# Tuning a minibinder against a Vibrio cytidylyltransferase

The target is 2-C-methyl-D-erythritol 4-phosphate cytidylyltransferase from Vibrio.

Target sequence, possibly just one domain: MNKYIAIVPAAGIGSRMQADKPKQYLSLLGKTILEHTVERLLAHPQIDEVIAAISASDDYFSQTSLSDNPKVTQVLGGKERCDTVLNALEHLNQHSYQGKVLVHDAARPNFQLNDLTALMEKAEAHSVGLFLPVR

Starting minibinder: MKKSIKELMENMNPLDILEEFGDEGIDLSGEMFKELFELFKKNISKEEKHKKGREIFKKYEKKFEELDKKLNQ

Predicted starting complex, target first:
Amino acid sequence: MNKYIAIVPAAGIGSRMQADKPKQYLSLLGKTILEHTVERLLAHPQIDEVIAAISASDDYFSQTSLSDNPKVTQVLGGKERCDTVLNALEHLNQHSYQGKVLVHDAARPNFQLNDLTALMEKAEAHSVGLFLPVR
Amino acid sequence: MKKSIKELMENMNPLDILEEFGDEGIDLSGEMFKELFELFKKNISKEEKHKKGREIFKKYEKKFEELDKKLNQ
């Protein structure tokens, strides 16, 4: 069974409208939206770890249960969203990770695990761009 | 749900790509990430990696625009 690391870019300002908190830190059913999103990703049997990319000025992540979760690794977010993803890829390369990745929105807790499974099956069936461990 | 090519590239969520483009979109996104991983294996500065990485994102944005036109003929 192929394993994945999920990259969750959470370094954005959030809403363009003035808000007290970034969207991913709003509470829903006793947890932040970010916690719901990451916990649901980690519930998938093929997702081993989540890389949460967090802004240097973020005052919220340390207050979540994710900051103490051994399957969640924090990396620094970049200037733009693409830089945030590039920072996460750099972290994985520095740790010699050769496996597969996927990117998932920080504020999307409502996805279905079966949809991720179907995505993984389609990506593997085509074999293009999948990253396998080197020997 | 309808998303612009720019939004799809900014979010880089493969579930959205699969929904909008099907298997061809998944193949294209896989090619992009393959290029990104090969870029990060190179012995070059972080600044050059990010510069070239942004170029790769722009290249694939154009490729997704071409795919969108093909699928909407």

However plausible they look, the structures and binding effects described here are computed predictions, not measurements.

## Helices 3 and 4

Trial 1 is p.Met12Leu + p.Phe40Met + p.Arg54Glu, and its predicted affinity is higher than the starting design's. It becomes the parent, the design that further mutations build on. Binder Leu12 keeps target Val103 but loses Val85, while binder Met40 holds the phenylalanine's contacts with target Leu89, Glu90 and Asn93, giving up Leu86. Binder Glu54 trades a salt bridge with target Asp83 for a like-charge pairing. That looks unfavorable, so the other mutations may be covering a cost.

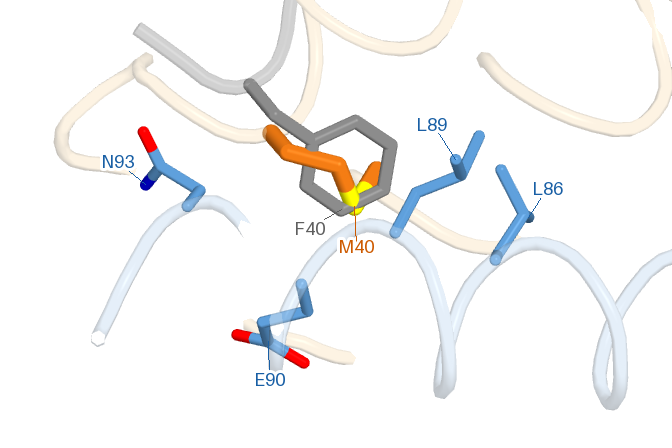
p.Phe40Met beside target Leu86, Leu89, Glu90 and Asn93, with the old side chain gray, the new one orange and target residues blue. Only one of the repeated predictions is pictured each time, with dashes for its possible hydrogen bonds; the description keeps to bonds found in a majority of the models.

A quick pass on trial 2, p.Phe33Glu: it seems to hurt predicted binding badly. Binder Phe33 nestles against target Val85, Leu89, Val103 and Phe131. Glutamate keeps only Phe131 from that group and hydrogen-bonds to the target backbone from Leu130 to Leu132. Those bonds probably cannot repay the cost of bringing a charge into such greasy surroundings.

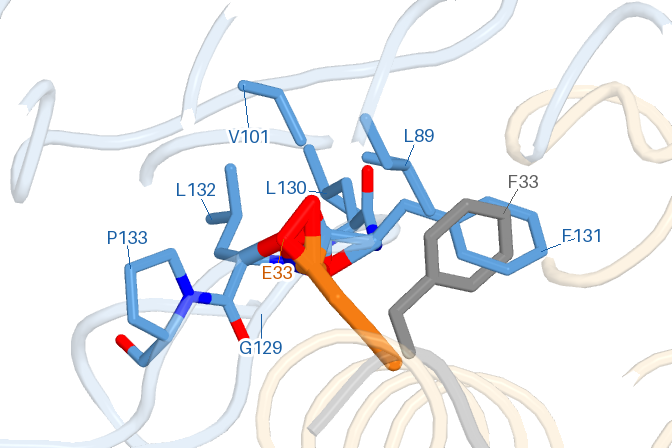
p.Phe33Glu with target Leu89, Val101 and the loop from Gly129 to Pro133.

In trial 3, with p.Glu54Arg, modelled engagement of the target intensifies. The restored arginine still touches target Cys82 and recovers the salt bridge to Asp83, presumably turning repulsion into attraction. This variant becomes the parent, with binder Leu12 and Met40 retained.

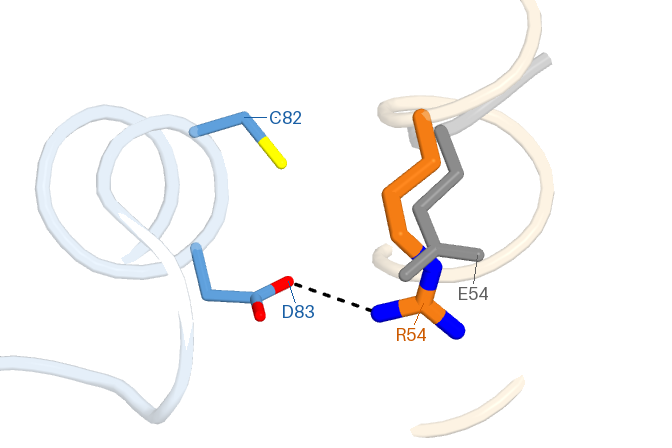
p.Glu54Arg next to target Cys82 and Asp83.

## Helix 2 and its neighbors

For trial 4, p.Leu18Lys + p.Asp23Phe + p.Met40Phe, computed affinity is lower than the parent's. Binder Lys18 loses touch with target Lys122. Binder Phe23 leans on target Leu119 and Lys122 but forfeits the aspartate's salt bridge to that lysine and its contact with target His126. Binder Phe40 exchanges target Leu89 for Leu86. Removing a negative charge and adding a positive one near a lysine is a plausible problem, though no mutation is isolated here.

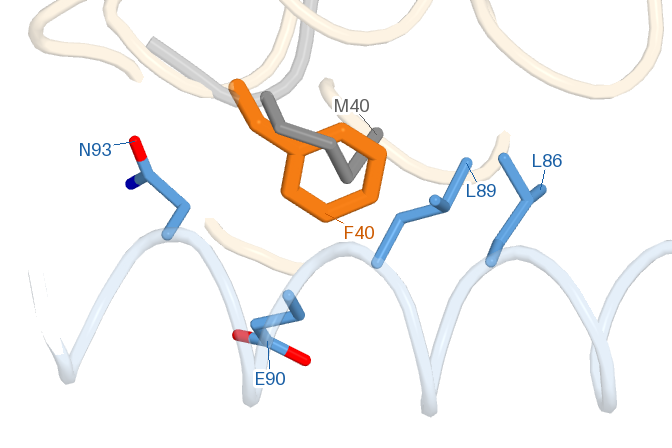
p.Met40Phe among target Leu86, Leu89, Glu90 and Asn93.

A first look at trial 5, p.Asn11Ser + p.Pro14Ala + p.His50Phe: it seems to hurt modelled binding. Binder Ser11 only grazes target Arg81 and Asp105, which the asparagine engaged. Binder Ala14 gains a backbone hydrogen bond with target Val103 but leaves Leu119 and Leu130. Binder Phe50 occupies the histidine's spot without its hydrogen bonds to target Asp83 and Asn87. Any of these losses could matter.

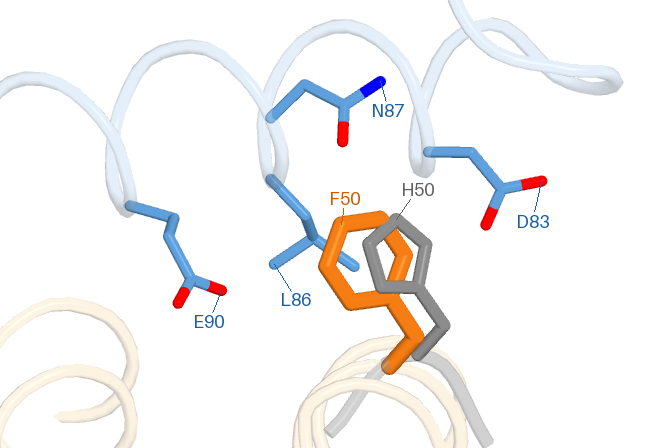
p.His50Phe with target Asp83, Leu86, Asn87 and Glu90.

With p.Pro14Gln in trial 6, predicted engagement wanes. Glutamine keeps the proline's contacts with target Leu119 and Leu130 and adds a hydrogen bond to the backbone of target Val103, so its contacts do not explain the drop. Proline's rigid ring may help set up the start of binder helix 2.

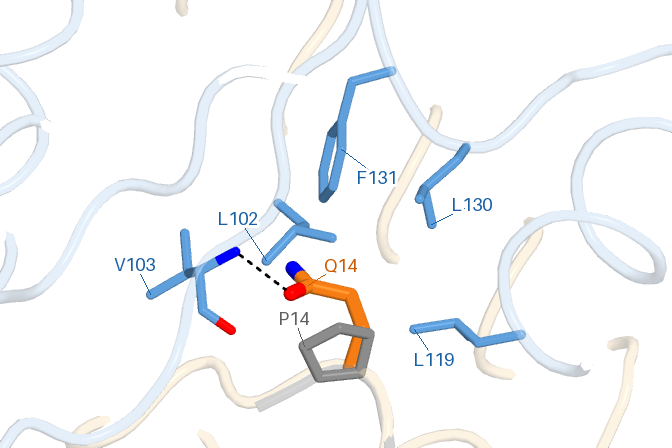
p.Pro14Gln near target Val103, Leu119, Leu130 and Phe131.

## Facing the target's Arg81–Asn93 helix

Trial 7's p.Leu36Phe variant has about the same predicted affinity as the parent. The ring keeps target Leu89 and also reaches Leu86. Elsewhere, binder His50 loses its hydrogen bond to target Asp83 and binder Phe57 loses target Val85, perhaps offsetting the extra packing. The parent keeps its leucine.

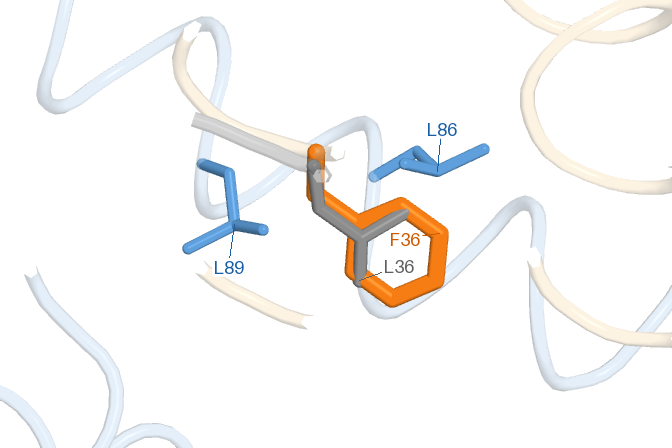
p.Leu36Phe against target Leu86 and Leu89.

A quick pass on trial 8, p.Arg54Leu: it seems to hurt computed binding. Leucine still rests against target Cys82 but cannot form a salt bridge with Asp83. Arginine now outperforms both an acidic and a hydrophobic residue at binder position 54, suggesting that its positive charge is what counts.

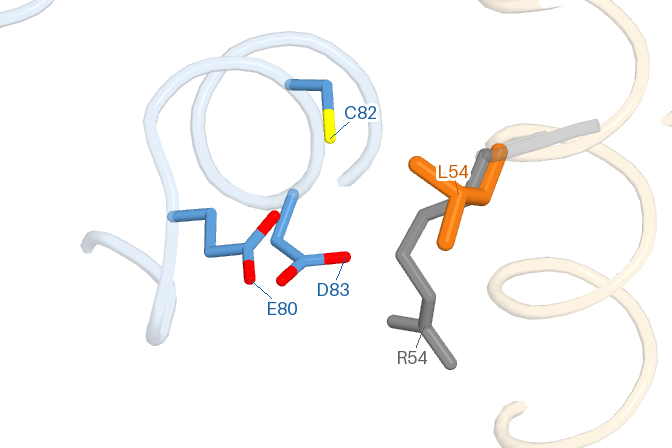
p.Arg54Leu beside target Glu80, Cys82 and Asp83.

## Either end of helix 2

In trial 9, the p.Asn13His variant's modelled engagement weakens. Binder Asn13 hydrogen-bonds to target His104, whereas its replacement touches target Asp105 and bonds to Arg108. The binder shifts on the target, and its Leu18 loses target Leu119. The bulkier residue may fit this loop only by disturbing nearby packing.

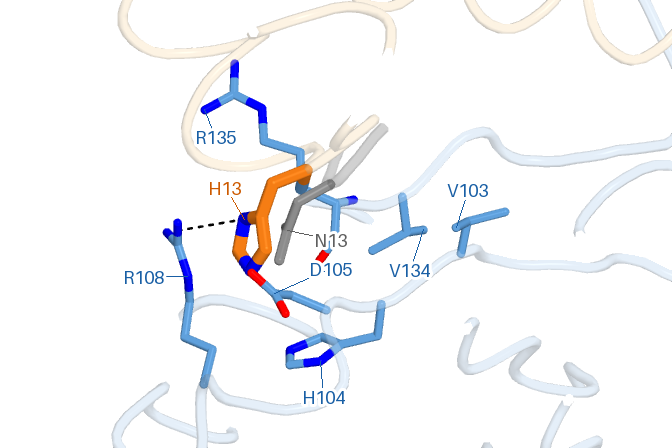
p.Asn13His with target Val103, His104, Asp105 and Arg108.

For p.Phe21Leu, trial 10, expected affinity is higher than the parent's, and the mutation is carried forward. Neither side chain makes lasting contact with the target, and the only interface change is that binder Ile26 loses target Ala123. The contacts leave this gain unexplained.

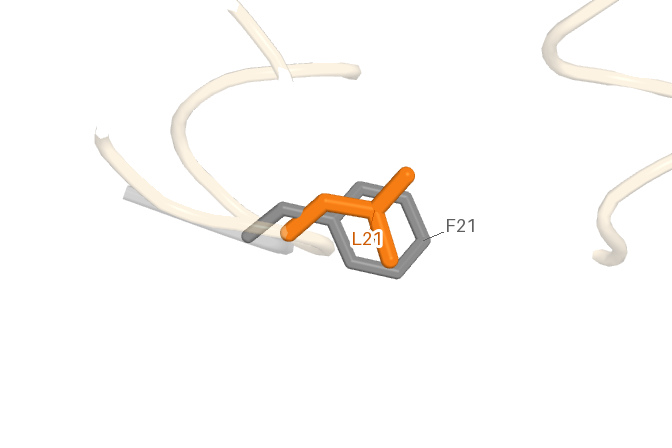
p.Phe21Leu, with no target residue near enough to draw.

## The hydrophobic contacts of helices 2 and 3

A first look at trial 11, p.Leu15Ala + p.Ser29Met + p.Phe33Ala: it seems to hurt predicted binding. Binder Ala15 keeps target Asp115 but falls short of Leu116 and Leu119. Binder Ala33 touches only target Phe131, abandoning Val85, Leu89, Val103 and Leu130. Binder Met29 settles along target Leu130 to Leu132, a stretch the serine hardly reached, but apparently cannot make up for the large side chains removed.

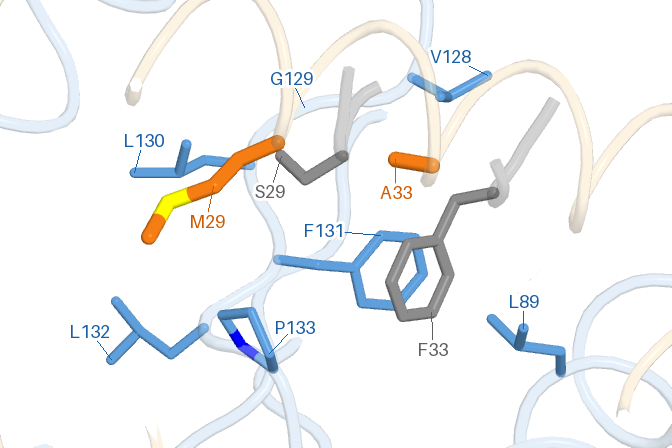
p.Phe33Ala + p.Ser29Met with target Leu89 and the loop from Val128 to Pro133.

With p.Leu18Ile in trial 12, computed engagement persists essentially unchanged. Both isomers lie against target Leu119 and Lys122, so this spot appears tolerant of a change in branching. The parent stays as it is.

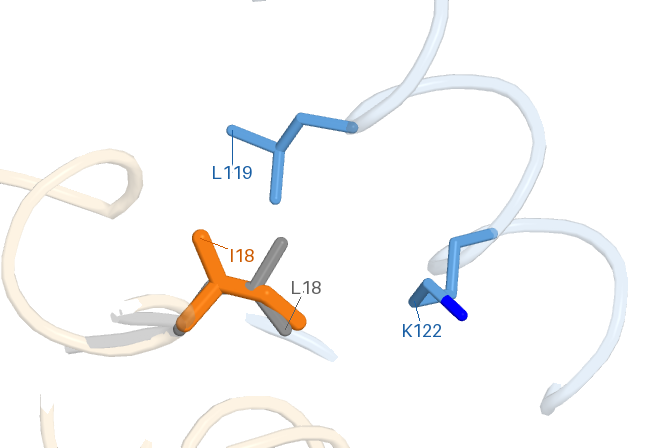
p.Leu18Ile beside target Leu119 and Lys122.

## Around the loop after helix 1

Trial 13 is p.Leu12Met + p.Pro14Ala + p.His50Phe, and its predicted affinity is lower than the parent's. Binder Met12 touches target Val103, as leucine did, and binder Ala14 keeps target Leu119 but loses Phe131. Binder Phe50 again lacks the hydrogen bonds to target Asp83 and Asn87. The Ala14 and Phe50 pair also features in trial 5, which casts suspicion on it without separating the two.

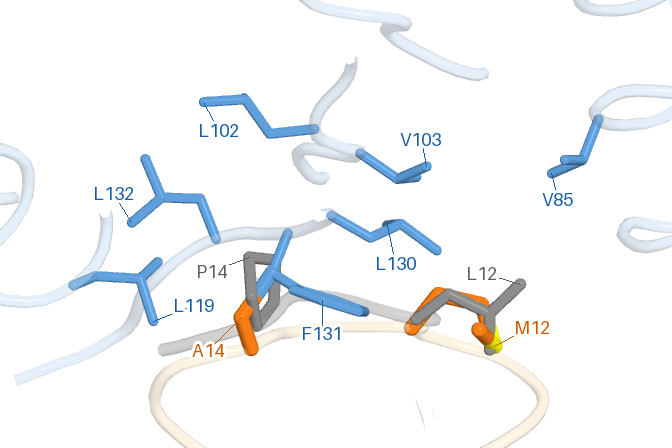
p.Pro14Ala + p.Leu12Met near target Val85, Val103, Leu119 and Phe131.

A quick pass on trial 14, p.Asn11His + p.Leu12Met + p.Leu36Phe: it seems to help modelled binding, and all three join the parent. Binder His11 keeps the asparagine's contact with target Asp105, adding a hydrogen bond to it and a backbone hydrogen bond with target Arg81. Binder Asn13 now bonds to that aspartate too. At binder position 12, contact moves from target Val103 to Arg81 and Val85, while binder Phe36 and Met40 both pick up target Leu86. Since p.Leu36Phe alone is about neutral in an earlier parent, the new polar network is a tempting explanation, but the credit belongs to the combination.

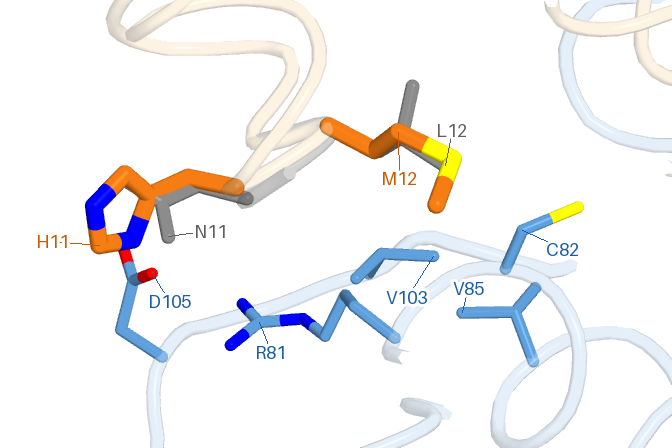
p.Asn11His + p.Leu12Met with target Arg81, Cys82, Val85, Val103 and Asp105.

## Near target Val103 and Leu119

In trial 15, with p.Phe33His, predicted engagement wanes sharply. Phenylalanine sits against target Val85, Leu89 and Val103, whereas histidine merely brushes target Val101, Val103 and Phe131. An aromatic ring alone seems insufficient when it is smaller and more polar.

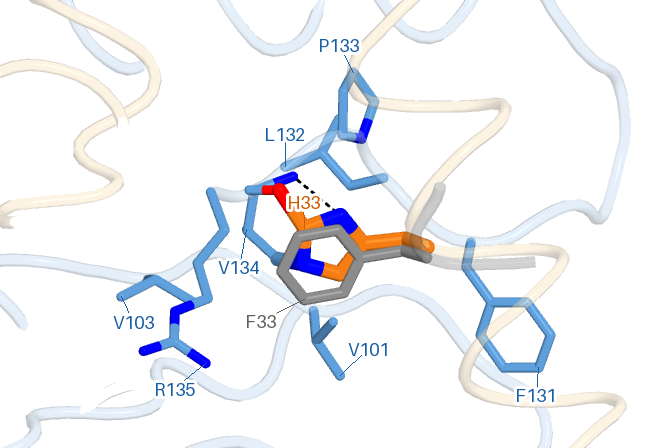
p.Phe33His near target Val101, Val103 and Phe131.

For trial 16, p.Leu15Asn + p.Asp23Asn + p.Lys34Arg, computed affinity is far lower than the parent's. Binder Asn15 loses target Asp115 and Leu116 and scarcely reaches Leu119. Binder Asn23 hydrogen-bonds to target His126 but gives up the salt bridge with Lys122. Binder Arg34, like the lysine before it, only skims the target. Lost hydrophobic packing and lost charge pairing are the likely causes, in unknown proportions.

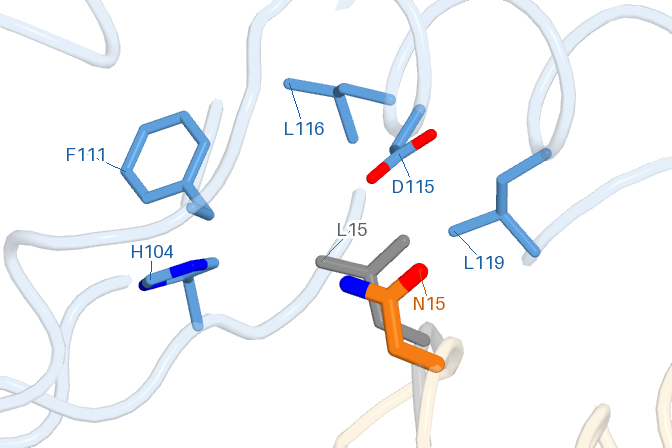
p.Leu15Asn with target Phe111, Asp115, Leu116 and Leu119.

## The whole interface

The best design comes from trial 14 and is predicted to bind far better than the start. Its net changes are p.Asn11His + p.Phe21Leu + p.Leu36Phe + p.Phe40Met, with binder positions 12 and 54 back at their original residues.

Final minibinder: MKKSIKELMEHMNPLDILEELGDEGIDLSGEMFKEFFELMKKNISKEEKHKKGREIFKKYEKKFEELDKKLNQ

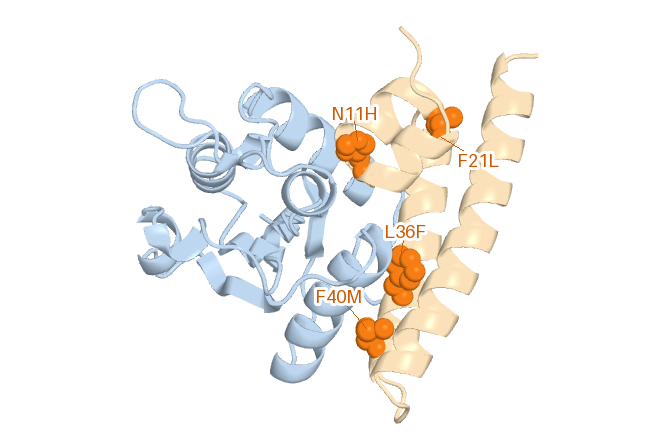
The final complex, with the target pale blue, the binder pale orange and side chains that differ from the start as orange spheres.

The predictions favor a hydrophobic center with well-matched polar residues around it. The clearest preference is for a large, nonpolar side chain at binder position 33, where phenylalanine meets target Val85, Leu89 and Val103. Single mutations also support binder Arg54 opposite target Asp83 (and Glu80 in the final model), a compact binder Asn13 beside target His104, and proline at binder position 14. Binder Leu21 is favored for reasons the interface does not reveal, while position 18 accepts leucine or isoleucine, and position 36 leucine or phenylalanine.

Combined mutations offer weaker support for a hydrophobic binder Leu15 against target Leu116 and Leu119, an acidic binder Asp23 facing target Lys122, and a hydrogen-bonding binder His50 by target Asn87. The same goes for binder His11 near target Asp105 and binder Met40 on target Leu89. The predictions argue against making the central hydrophobic residues small or polar, giving up the salt bridges to target Asp83 and Lys122, and assuming that a new hydrogen bond will pay for lost packing.